The target is the C-terminal domain of glutathione S-transferase APIC from Nicotiana tabacum.

Target sequence: DPKKMPIMSVWMEVEGQKFEPHASKLTWELGIKPIIGMTTDDDAVKESEVQLSKVLDIYETRLAESKYLGGDSFTLVDLHHIPNIYYLMSTKVKEVFDSRPRVSAWCADILARPAWVKGLEKLQK

Starting nanobody, numbered sequentially along the chain: EVQLLESGGGEVQPGGSLRLSCAASGFTISDYDMSWYRQAPGKQREWVSHIFTDGKTEYAESVKGRFTISRDNAKNTLYLQMSSLRAEDTAVYYCARFERGFLSFDIVWGQGTLVTVKP

All structures and binding effects described here are computed rather than measured.

Problem: What does F98W, in the nanobody's CDR3 loop, do to binding?

Solution: It is predicted to be very damaging. In the parent sequence, meaning the best design so far, Phe98 nestles against target Trp28, Ile32 and Ile36, a hydrophobic patch on a helical surface. With Trp98, no reliable binding pose emerges. The larger double ring may not fit the space, and Phe98 stays.

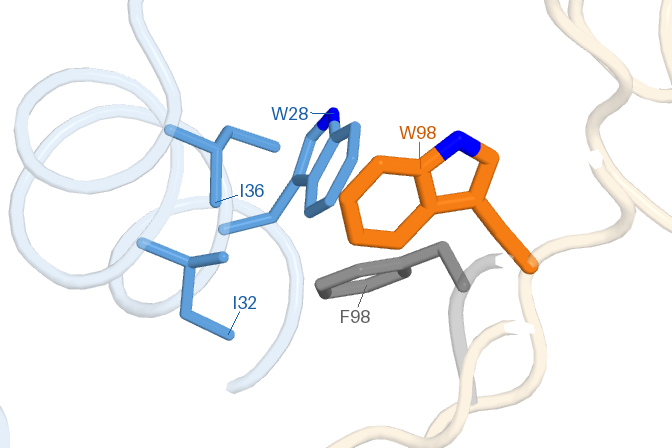
F98W beside target Trp28, Ile32 and Ile36, with the old side chain in gray, the new one in orange and target residues in blue. Dashes in these pictures mark polar contacts in a single prediction; some don't hold up in repeat predictions, and the text doesn't count them.

Problem: How does a candidate with two CDR3 mutations, L103Y and F105W, fare?

Solution: It is a far poorer predicted binder. The parent's Leu103 touches target Pro83, Trp116 and Leu123 and makes a backbone hydrogen bond to Tyr87, while its Phe105 covers target Ile35 and Ile36. The candidate cannot be placed with confidence. Extra bulk is a plausible cause, but neither mutation can be blamed separately.

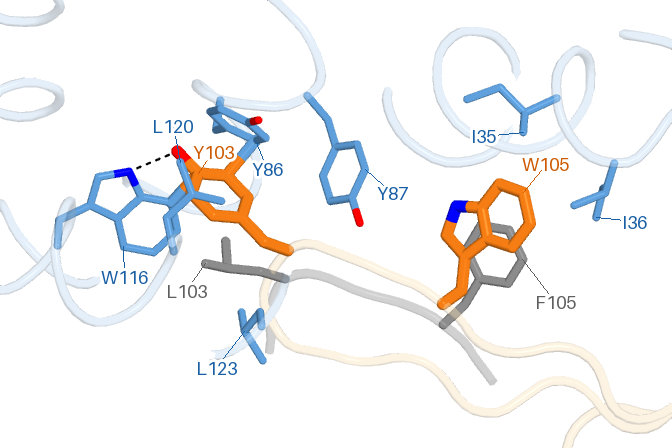
L103Y and F105W with target residues including Ile35, Ile36, Tyr87 and Trp116.

Problem: What happens when D33F in CDR1 is paired with S104V in CDR3?

Solution: The pair is expected to hurt badly. Binder Asp33 only grazes target Trp28, and binder Ser104 only brushes target Tyr87. With both polar side chains made hydrophobic, the pose becomes uncertain. Such faint original contacts do not explain so large a loss.

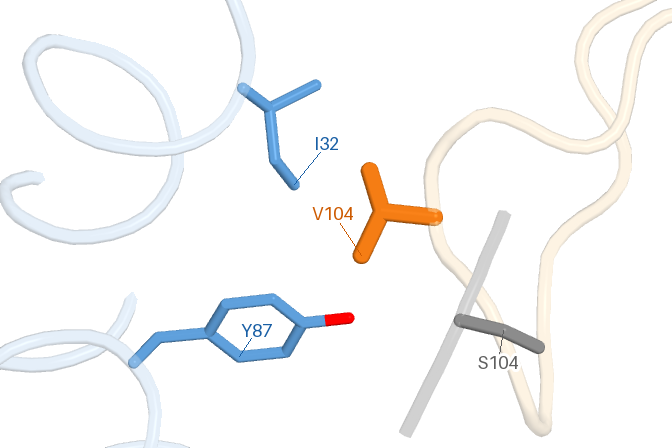
S104V laid onto the parent's pose, near target Ile32 and Tyr87.

Problem: What about a small, polar side chain in CDR3, with F98T?

Solution: This candidate is a poorer predicted binder. Thr98 makes no lasting contact where phenylalanine meets target Trp28, Ile32 and Ile36. The loop's other contacts shift too: Phe102 gains target Leu123, Leu103 gains target Tyr86 but loses its backbone hydrogen bond to Tyr87, and Phe105 loses target Ile35. Taken with the tryptophan result, this suggests that phenylalanine is about the size this patch accommodates.

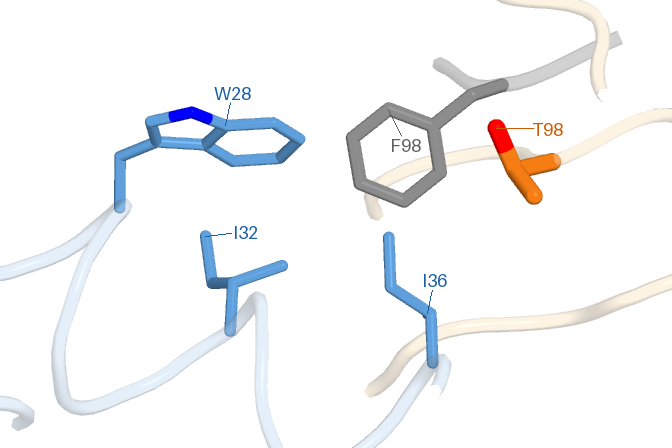
F98T facing target Trp28, Ile32 and Ile36.

Problem: How does adding a hydroxyl to a CDR3 ring, through F105Y, affect the design?

Solution: It is predicted to be tolerated, with no clear gain. Tyr105 lies against target Ile35 and Ile36 just as phenylalanine does, so the shared ring probably does the work. The parent sequence keeps Phe105.

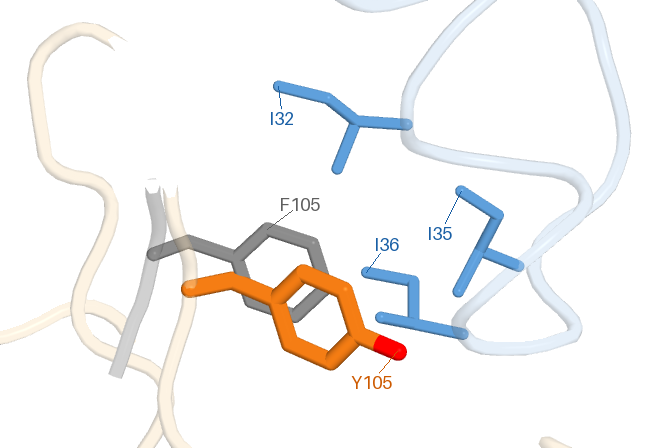
F105Y alongside target Ile32, Ile35 and Ile36.

Problem: What is the effect of R100S, also in CDR3?

Solution: The mutation is expected to hurt. Binder Arg100 leans on target Ile32, a reminder that arginine offers a long hydrocarbon stem as well as a charge. The serine candidate has no dependable pose, perhaps because such a short side chain cannot reach the helix.

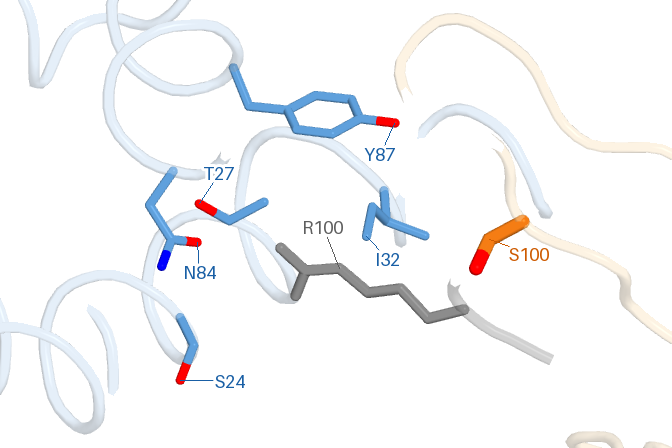
R100S with target Ser24, Thr27, Ile32, Asn84 and Tyr87.

Problem: And what does R100P do at the same position?

Solution: It is also predicted to be damaging. In place of arginine's contact with target Ile32, there is no trustworthy arrangement to inspect. Proline is nonpolar but short, and it restricts the backbone, so either lost reach or a changed loop shape could be responsible.

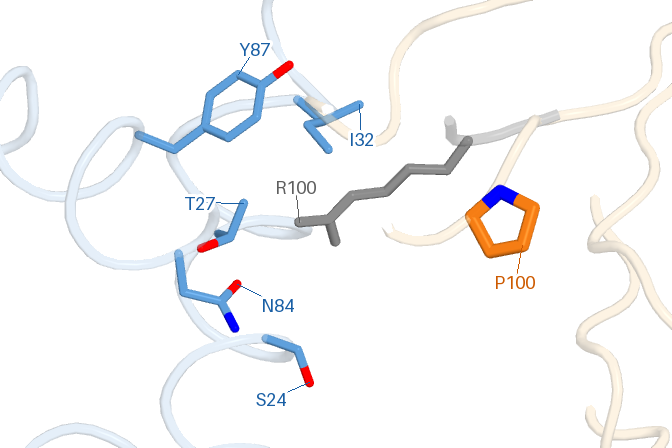
R100P near target Thr27, Ile32 and Tyr87.

Problem: How does an aromatic replacement, R100Y, compare with the parent sequence?

Solution: Predicted binding is about the same. Tyr100 rests on target Trp28 instead of Ile32, while binder Phe98 loses its contacts with both. Across the three replacements, a large side chain seems to matter more here than a positive charge. Arg100 is retained.

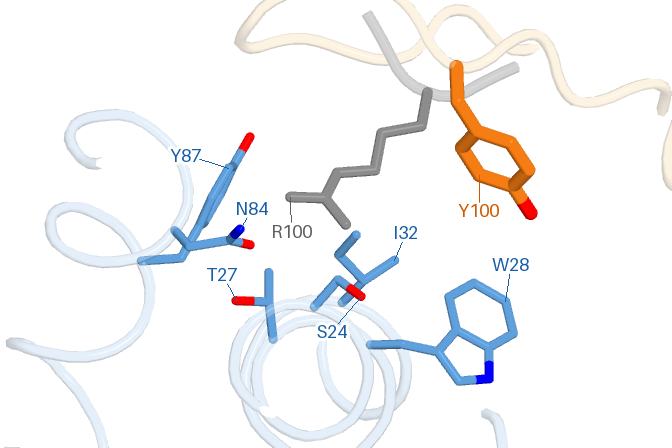
R100Y among target residues including Trp28, Ile32 and Tyr87.

Problem: What comes of shortening a hydrophobic CDR3 side chain with L103V?

Solution: The change is predicted to be tolerated. Val103 still reaches target Trp116 and Leu123, although leucine's contact with Pro83 and its backbone hydrogen bond to Tyr87 disappear. The remaining hydrophobic contact is apparently enough. With nothing gained, the starting nanobody remains the parent sequence.

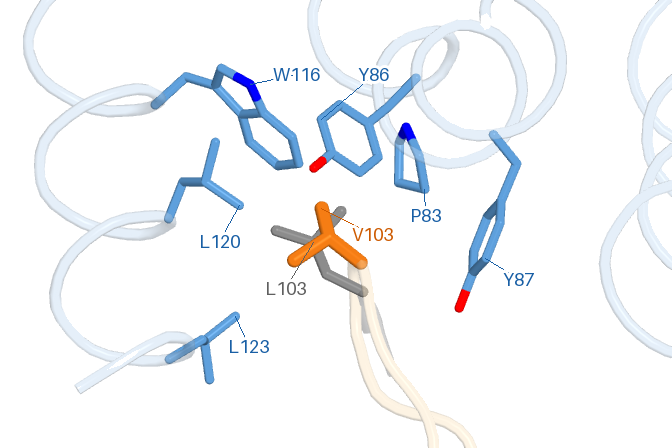
L103V with target Pro83, Tyr87, Trp116 and Leu123.

Problem: What do S104N and I107L, both in CDR3, do together?

Solution: They are expected to help greatly. Whereas Ser104 hardly meets target Tyr87, Asn104 settles against target Leu123. Leu107 touches target Ile36, as isoleucine does, and binder Phe102 gives up its contact with target Trp116. Asparagine's longer reach or leucine's different branching may improve the fit, but their contributions cannot be separated. This candidate becomes the parent sequence, and both mutations are carried forward.

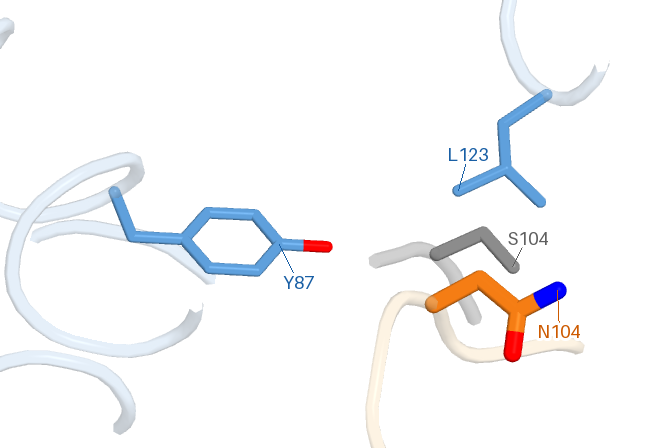
S104N beside target Tyr87 and Leu123.

Problem: How does the new parent sequence respond to L103D?

Solution: The result is a much poorer predicted binder. Leu103 sits among target Pro83, Trp116 and Leu123, with a backbone hydrogen bond to Tyr87, whereas the aspartate candidate finds no convincing pose. Valine is tolerated in the earlier parent, so the likely trouble is placing a charge on a hydrophobic surface, where it must shed water with little in return.

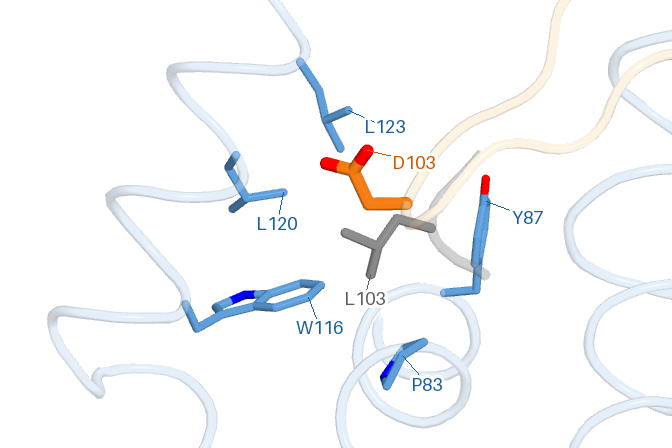
L103D with target Pro83, Tyr87, Trp116, Leu120 and Leu123.

Problem: What happens when E58L exchanges a CDR2 charge for a hydrophobic side chain?

Solution: It is predicted to be severely damaging. Binder Glu58 forms a salt bridge with target Lys33 and touches Met38, though it also lies near the target's negatively charged Glu29. Leucine would remove both the attraction and the repulsion, and the modelled complex becomes unreliable. The salt bridge appears to be worth more than the nearby like charge costs.

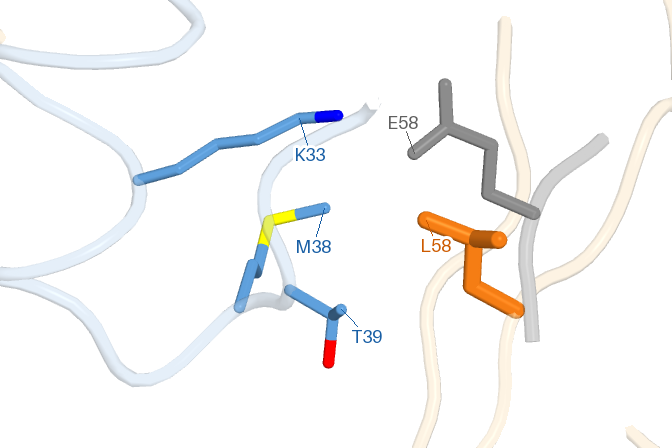
E58L next to target Lys33, Met38 and Thr39.

Problem: What does the larger ring of F102W do in CDR3?

Solution: It is expected to make little difference. Trp102 keeps phenylalanine's contact with target Pro83 and extends to Leu79. There seems to be spare room here, but touching more of the target does not automatically improve a design. Phe102 stays.

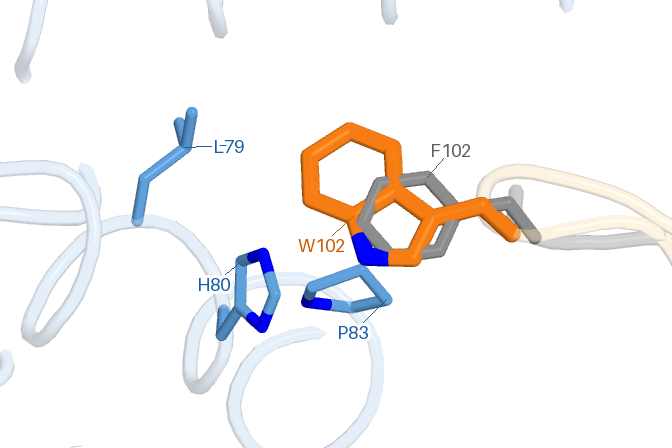
F102W near target Leu79, His80 and Pro83.

Problem: How does F105I, which swaps a ring for a branched chain, turn out?

Solution: It is expected to hurt. In the current parent, Phe105 spans target Ile32, Ile35 and Ile36, whereas Ile105 misses Ile36. Elsewhere, binder Phe102 regains target Trp116 and binder Leu103 loses target Pro83. Since tyrosine is tolerated in the earlier parent, a broad, flat ring probably covers these isoleucines better than a compact side chain can.

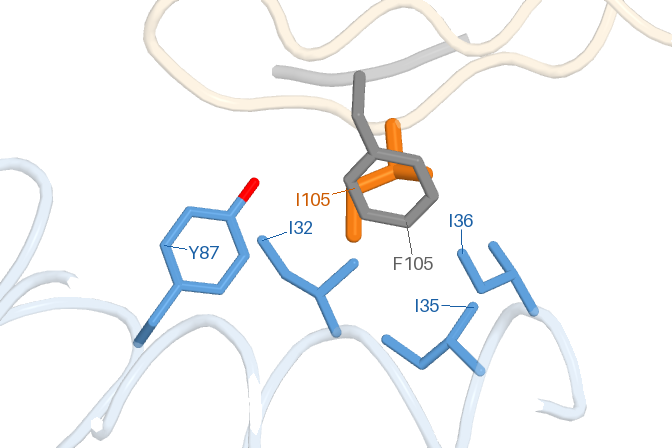
F105I with target Ile32, Ile35, Ile36 and Tyr87.

Problem: What is the outcome of combining D33V in CDR1 with F102V in CDR3?

Solution: Predicted binding falls sharply. In the parent, Asp33 skims target Trp28 and Phe102 rests on target Pro83, but the double mutant has no well-defined placement. Both candidates that replace Asp33 fare badly, which could point to a role in shaping the binder's loops. Each carries a second mutation, however, and here the loss of the Phe102 ring could equally be the cause.

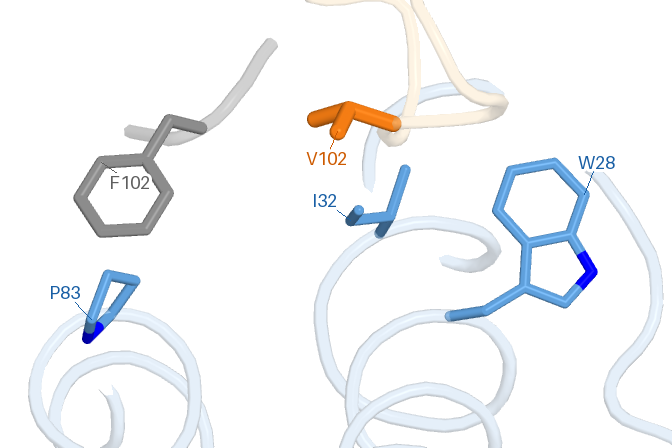
F102V laid onto the parent's pose, with target Trp28, Ile32 and Pro83.

Problem: What does the added hydroxyl of F52Y do in CDR2?

Solution: It is predicted to be advantageous. Tyr52 preserves phenylalanine's contact with target Trp28 and adds a hydrogen bond to the same residue. The gain probably comes from making a polar interaction without giving up the ring's fit. The mutation is kept.

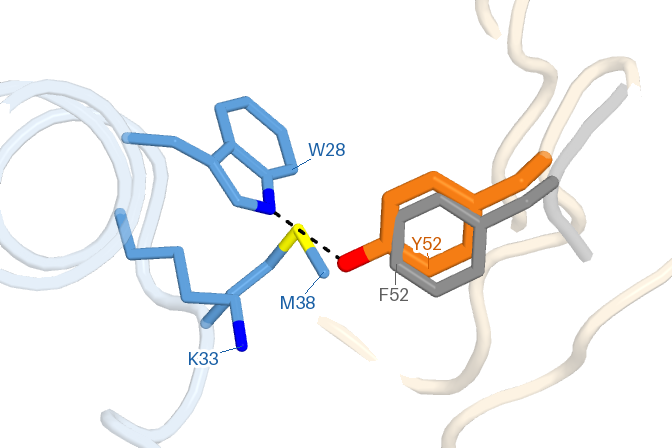
F52Y beside target Trp28, Lys33 and Met38.

The best design in the series carries F52Y, S104N and I107L. It is a far better predicted binder than the starting nanobody, although confidence in its modelled interface is only moderate.

Final sequence: EVQLLESGGGEVQPGGSLRLSCAASGFTISDYDMSWYRQAPGKQREWVSHIYTDGKTEYAESVKGRFTISRDNAKNTLYLQMSSLRAEDTAVYYCARFERGFLNFDLVWGQGTLVTVKP

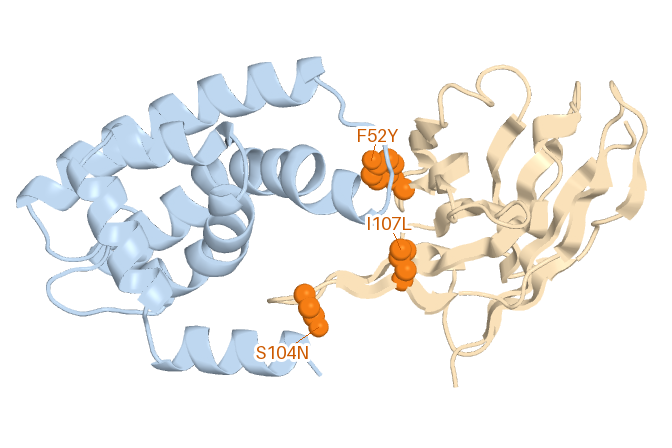
The whole final complex, with the target in pale blue, the binder in pale orange and the side chains changed by F52Y, S104N and I107L as orange spheres.

For this target, the predictions favor a binder that covers the hydrophobic stretch formed by Trp28, Ile32, Ile35 and Ile36. On the binder, that means phenylalanine at 98, phenylalanine or tyrosine at 105, and a large side chain such as arginine or tyrosine at 100. The binder's Tyr37, Trp47 and His50 extend the interface over target Ile36, Gly37 and Met38, although no candidate tests them. A second target patch, around Pro83 and Trp116, suits an aromatic residue at binder position 102 and leucine or valine at 103. Binder Asn104 and Leu107 are favored as a pair.

The predictions also favor polar groups with a partner in reach: binder Tyr52 for its hydrogen bond to target Trp28, and binder Glu58 for its salt bridge with target Lys33. They argue against tryptophan or threonine at binder position 98, serine or proline at 100, aspartate at 103, isoleucine at 105 and leucine at 58. Enlarging 103 and 105 together, or making 33 hydrophobic, also looks risky, though that evidence comes only from paired mutations.